Our target is the damage-inducible protein DinB: MDDQSSTVRAPAPARVDPPLAADERTMLTTWLEWHRATVHAKCAGLDPSLSSAAPLPTSPLMTVGGVVSHLRWVEAYWFETVMLNQPDLGPGGKGDPDAEWRRGAEAPLGLLLEEYEAQCAGSREITAKLELGSSARREREPGSRPTLRWVLMHMVEETARHNGHLDLLRELADGARGE

Our starting binder is a nanobody: QVQLVESGGGSVQAGGSLRLSCAASGNISDFYLVGWFRQAPGKEREGVAALFVKYGVAYYADSVKGRFTVSLDNAKNTVYLQMNSLKPEDTALYYCAATESFELESSLNEESFDYWGQGTQVTVSA

Predicted structure:
């Protein structure tokens, strides 16, 4: 690390295996971090022109870029909009549920990964400032607010499921395999 | 109307340092991305650095990586570019730029930015 980068956040860290035993916060956050790092790992070394490849005829927006864009906005939604009641700035919030997937199919993969990394940094700061039992500032249903605990578990599930999609999309694009 | 004003340019010997400031007339936290660009005589304007304002995460052109650092002071509504280990090749007119838009082509592509300052000159002598 050169001495001029002291205020610049590093890229997402390499994958670190979650501990086999730890408290609830550590288990949730380390599993989420493992899956956040997997998004980067599944994109590493991919020819950028293949990030928009759509190998599923019935799902033309299912692309590597689409998944990265989608996960970036899902992070923003749960940590910023739901937990902190901040405005939903995602393109899908304009009544177009496919907007973030189309954005991901069209934008350069490098930019999408930068945006995902920046979003994840913000999500980590929000997580660090709240207790697991903290209720969201925005209701999902009248009188019903998820906790940070619920949001973390949902994000583990959401990111893991889409990493499964990335596994397949990557293999179909250039033959690279692995989890 | 958003206005961006750069300051801090000047002349310095190679190996020296300068800090550029970009002050915004509006609330700088309303921007998605703030960037620094430069244009040397006879060359096209090129991206130098960009900051995702909300998250404080910055990305740099390879030519300046490790030497330049972007930072934000929300209280002063100002973005800084700290330039260290300056080289004669860094001589250029430096621009601050910003956008509220999420529809970007690249964090360092000038077409991604809607608002531009007037520029501040940096001259690095051998």

We number each chain sequentially, without an antibody scheme. No experiment stands behind what follows; structures and binding outcomes alike are computed predictions.

The site is mostly helical. The binder's CDR2 lies against target Glu114 through Gly122 and reaches across to Glu80. CDR1 hydrogen-bonds to target Arg72 and Glu115, while CDR3 meets target Trp73, Leu89, Arg103, Leu111 and Glu114. Every mutation is in the binder, and each variant is compared with the running best.

In the starting binder, Leu104 to Met is predicted to reduce binding sharply. This CDR3 leucine rests against target Leu111, and with methionine no reliable complex emerges. Perhaps the spot needs a branched, less flexible side chain.

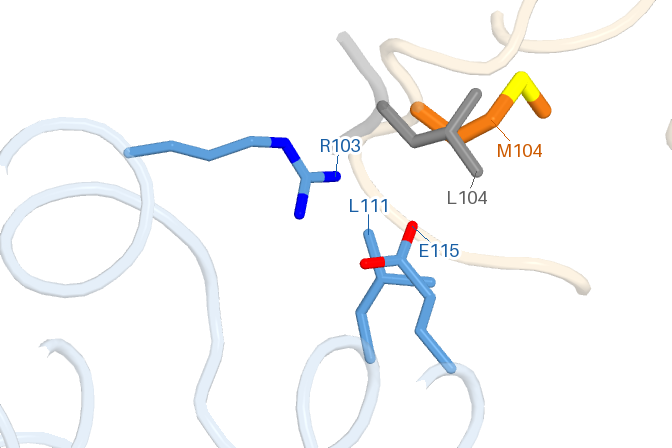
Leu104 to Met, with the old side chain gray, the new one orange, and target Arg103, Leu111 and Glu115 blue. Dashes in these pictures mark polar contacts in a single prediction; the text counts only contacts that most of the models share.

The variant Tyr55 to Lys behaves as a badly compromised binder in the prediction. This CDR2 tyrosine hydrogen-bonds to target Glu80 and Gln119 and lies over Ala118 and Gly122. Lysine gives no dependable placement, suggesting that a positive charge near the glutamate cannot replace that fit.

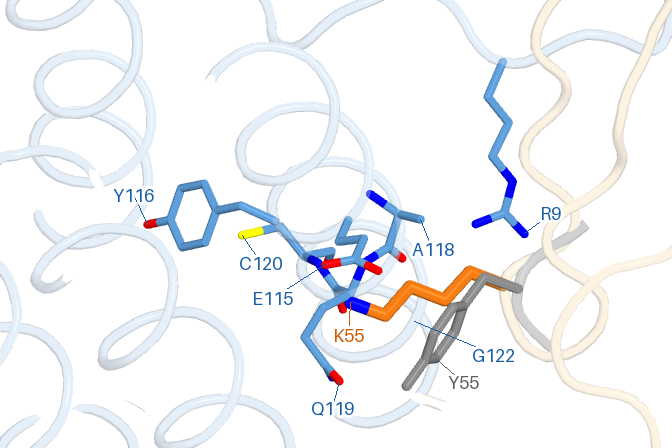
Tyr55 to Lys, overlaid on the earlier pose, with target Ala118, Gln119 and Gly122.

With Lys54 to Arg and Val57 to Asp, the nanobody is expected to associate far less readily. In CDR2, Lys54 forms a salt bridge with target Glu80 and a hydrogen bond with Gln86, while Val57 covers target Ala118. A carboxylate may suit that nonpolar contact poorly, but the variant's pose is uncertain and we cannot separate the mutations.

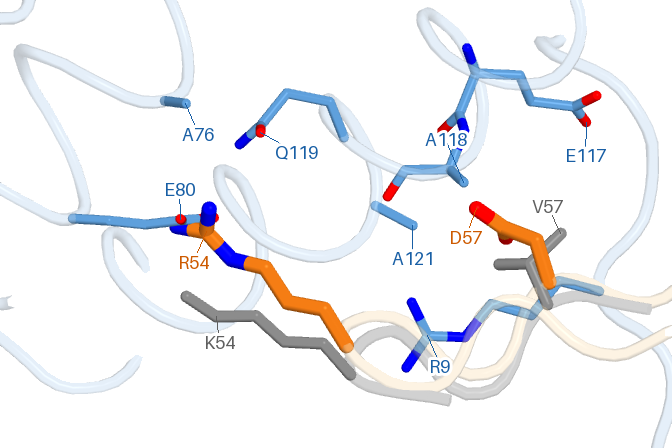
Lys54 to Arg and Val57 to Asp, overlaid on the earlier pose, with target Glu80 and Ala118.

For Tyr55 to Phe, we compute much weaker binding. Only the hydroxyl is removed, yet no convincing complex remains. The hydrogen bonds to target Glu80 and Gln119 therefore seem central to what this tyrosine does.

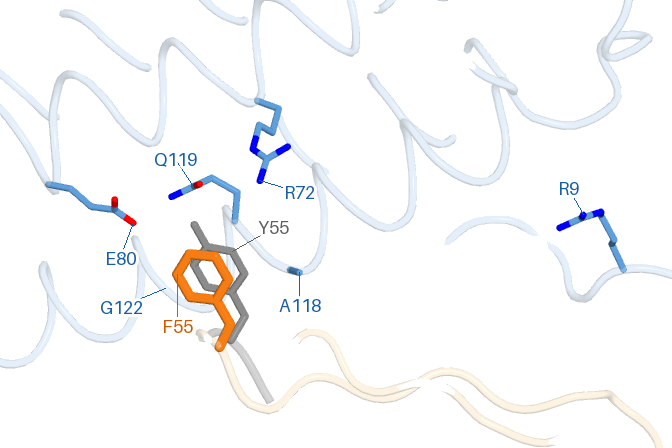
Tyr55 to Phe, with target Glu80, Ala118 and Gln119.

In this binder, Tyr55 to Phe together with Phe102 to Val greatly reduces predicted binding. Phe102, in CDR3, sits against target Trp73 and Leu89, and its backbone bonds to target Arg103. The variant cannot be placed reliably, but Phe55 alone already does that, so we learn little about valine.

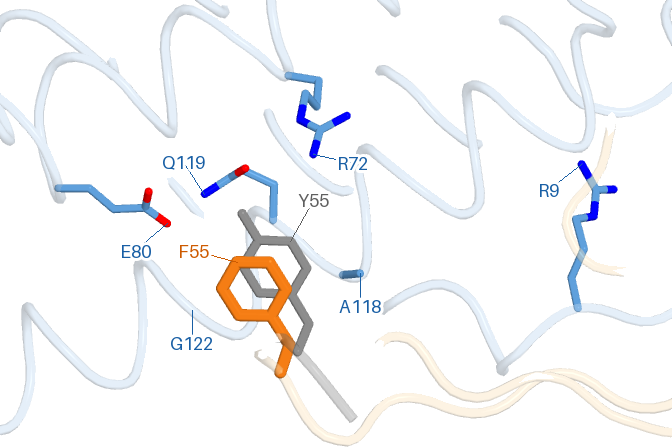
Tyr55 to Phe in the double variant, with target Glu80 and Gln119.

The variant Leu104 to Ile is modelled as an improved binder and becomes the running best. Isoleucine keeps the contact with target Leu111, and its backbone gains a hydrogen bond to target Arg103. Branching close to the backbone may steady the loop, which would also fit the methionine result.

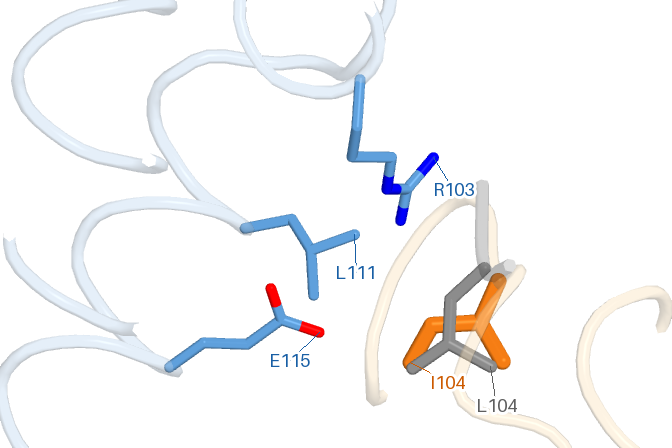
Leu104 to Ile, with target Arg103, Leu111 and Glu115.

With Phe52 to Leu and Phe102 to Trp, the nanobody is predicted to associate much less readily. Phe52, in CDR2, spreads over target Glu114, Glu115 and Ala118, and Phe102 leans on target Trp73. We shrink one side chain and enlarge the other, and either change could explain why no clear pose survives.

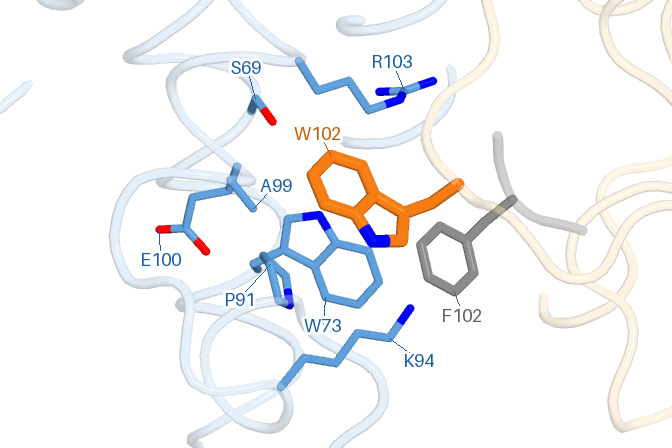
Phe102 to Trp, with target Trp73 and Arg103.

For Tyr59 to Lys with Ser106 to Ala, computed binding is essentially unaltered, and neither is kept. In CDR2, lysine still lies against target Glu114 but loses the tyrosine's hydrogen bonds to that residue's backbone and to target Glu117. Binder position 106, in CDR3, only grazes target Leu111 either way. Those bonds may be dispensable, or a positive charge near two glutamates may compensate.

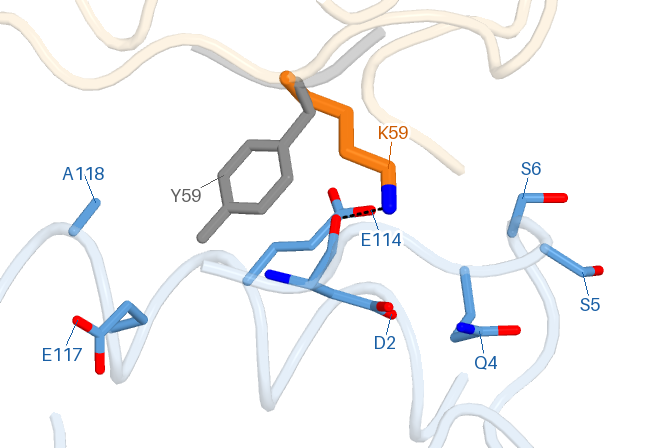
Tyr59 to Lys, with target Glu114 and Glu117.

In this binder, Phe102 to Arg with Asn109 to Arg boosts predicted binding, and we carry both forward. Arg102 keeps the backbone bond to target Arg103 and contacts Leu89 as well as Trp73, despite the like charge of target Arg72 nearby. Arginine's long chain and flat cationic tip can suit an aromatic neighbour. Binder position 109, also in CDR3, has no steady contact before or after, but the credit still belongs to the pair.

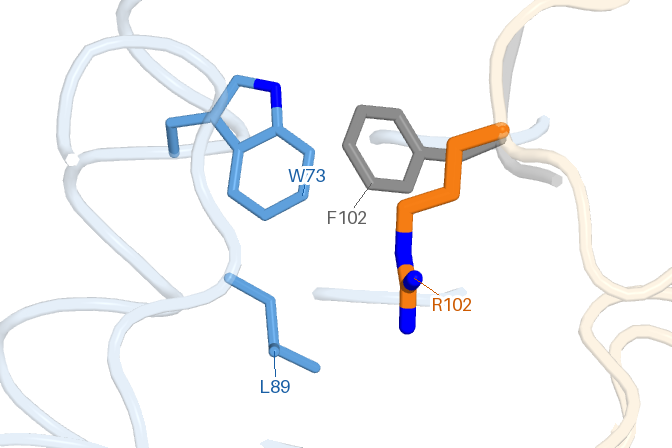
Phe102 to Arg, with target Trp73 and Leu89.

The variant Lys54 to Asn comes out as a far poorer binder in the calculation. Lysine pairs with target Glu80, whereas short, neutral asparagine cannot form a salt bridge. That loss probably explains why the binding mode becomes uncertain.

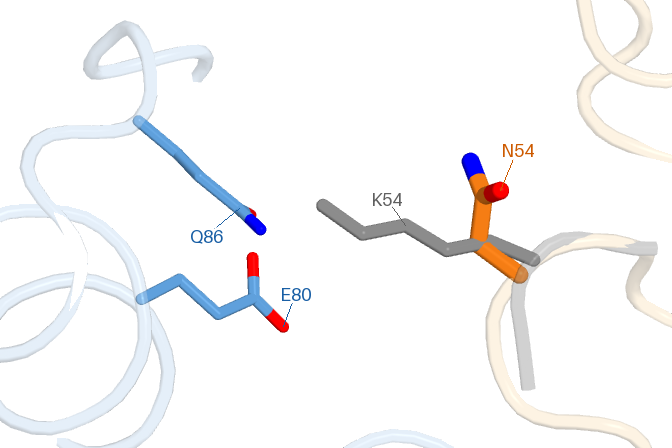
Lys54 to Asn, overlaid on the earlier pose, with target Glu80 and Gln86.

With Tyr32 to Arg and Ser106 to Arg, we expect the nanobody to associate far less readily. Tyr32, in CDR1, hydrogen-bonds to target Arg72 and Glu115, while Ser106 merely brushes target Leu111. No trustworthy pose emerges; lost hydrogen bonds at the first position or crowding at the second could be responsible.

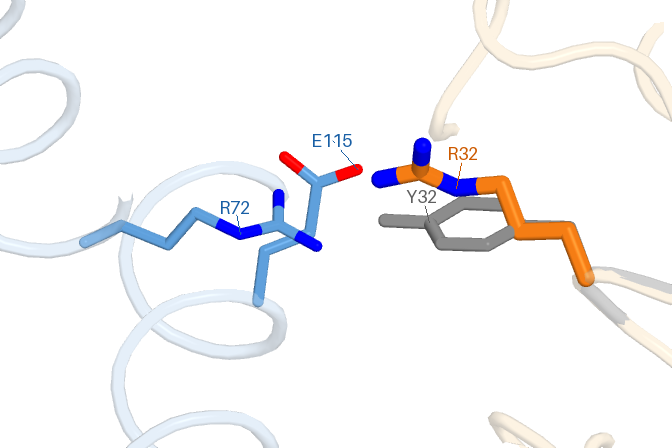
Tyr32 to Arg, overlaid on the earlier pose, with target Arg72 and Glu115.

For Ser107 to Thr with Leu108 to Met, we compute tighter binding, and both CDR3 mutations join the running best. Threonine retains a hydroxyl and the hydrogen bond to target Glu114. Methionine lightly touches target Ser5 and Ser6, where leucine has no lasting contact, and the binder shifts. These small differences don't clearly explain the gain.

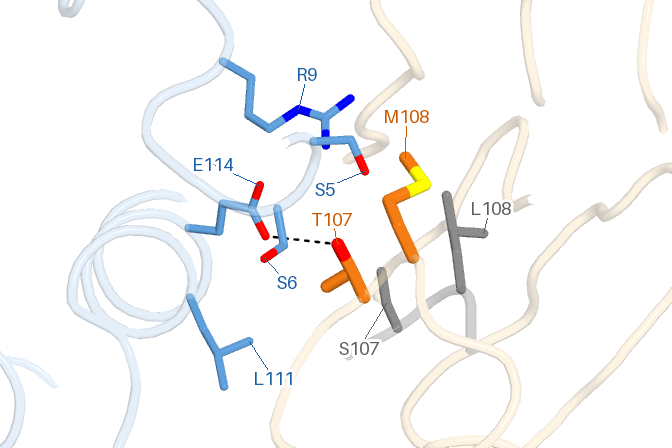
Ser107 to Thr and Leu108 to Met, with target Ser5, Ser6 and Glu114.

In this binder, Ile104 to Leu with Thr107 to Tyr strongly reduces modelled binding. We give up the isoleucine that engages target Arg103 and Leu111, and put a bulky ring where threonine bonds to target Glu114. The complex becomes ill defined. Since the starting design accommodates leucine, tyrosine is the likelier culprit, though it is not tested alone.

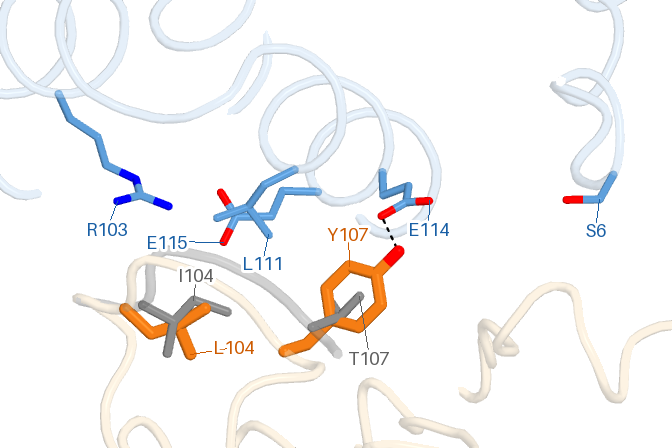
Ile104 to Leu and Thr107 to Tyr, with target Arg103, Leu111 and Glu114.

The variant Tyr55 to Pro with Arg109 to Tyr is predicted to be severely compromised. Proline sits on target Ala118, Ala121 and Gly122 but loses the bonds to Glu80 and Gln119, plausibly the main cost. Tyr109 hardly reaches target Met1, and the binder moves, bringing its Arg102 near the positive charge of target Arg72.

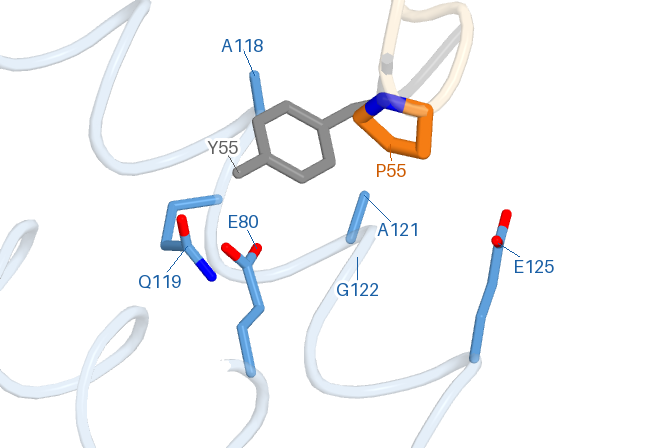
Tyr55 to Pro, with target Glu80, Ala118, Gln119 and Gly122.

With Tyr32 to Ser, the modelled nanobody associates much less readily. Serine keeps a hydroxyl but is probably too short to reach target Arg72 and Glu115 as tyrosine does, and no credible placement is found.

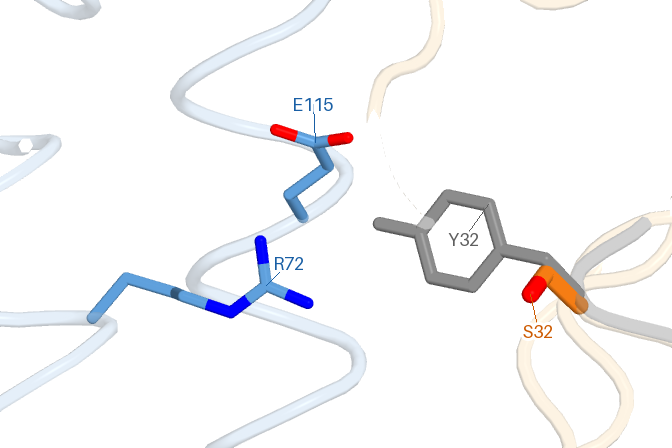
Tyr32 to Ser, overlaid on the earlier pose, with target Arg72 and Glu115.

For Glu105 to Asn, computed binding is about the same, so glutamate stays. This CDR3 position trades a salt bridge with target Arg103 for packing against target Pro108 as the pose adjusts. The two may roughly balance.

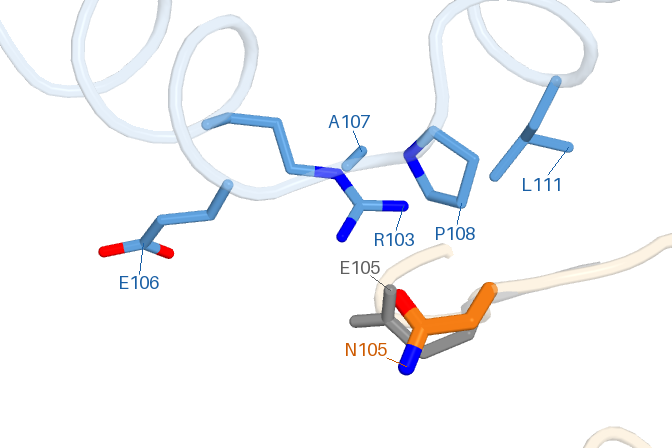
Glu105 to Asn, with target Arg103 and Pro108.

In this binder, Tyr55 to Gly cuts predicted binding drastically. Glycine only skims the target helix and loses the bonds to target Glu80 and Gln119. The binder resettles with its Val57 against target Glu117, apparently too little to compensate.

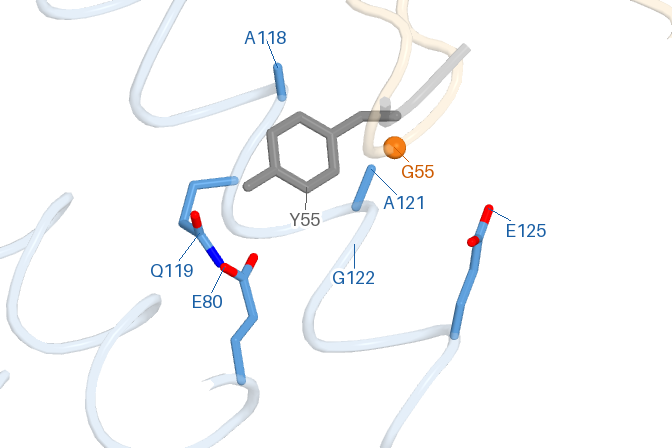
Tyr55 to Gly, with target Glu80, Ala118, Gln119 and Gly122.

The overall best carries Phe102 to Arg, Leu104 to Ile, Ser107 to Thr, Leu108 to Met and Asn109 to Arg, all in CDR3. It is predicted to bind far better than the start, with a confidently modelled interface.

Here is its sequence: QVQLVESGGGSVQAGGSLRLSCAASGNISDFYLVGWFRQAPGKEREGVAALFVKYGVAYYADSVKGRFTVSLDNAKNTVYLQMNSLKPEDTALYYCAATESREIESTMREESFDYWGQGTQVTVSA

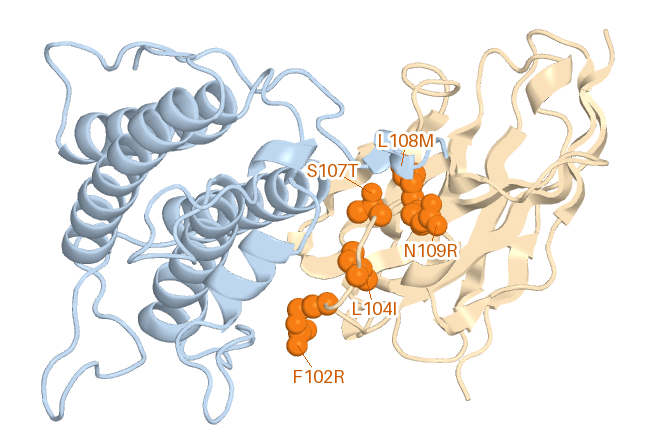
The final complex, with the target pale blue, the binder pale orange and the mutated side chains as orange spheres.

So what does DinB want from a binder? The predictions favor keeping the polar anchors: binder Tyr55 for target Glu80 and Gln119, binder Lys54 for a salt bridge to Glu80, and binder Tyr32 for target Arg72 and Glu115. They also favor nonpolar Phe52 and Val57 on the binder over target Ala118, though that evidence comes from paired mutations. Binder positions 59, 105 and 106 look more forgiving.

In CDR3, they favor Ile104 against target Leu111, Arg102 against target Trp73 and Leu89, and a small hydroxyl side chain at 107 for target Glu114, remembering that Arg102 arrives with Arg109, and Thr107 with Met108. They argue against methionine at binder position 104, probably against bulk at 107, and most consistently against replacing Tyr55, even with phenylalanine.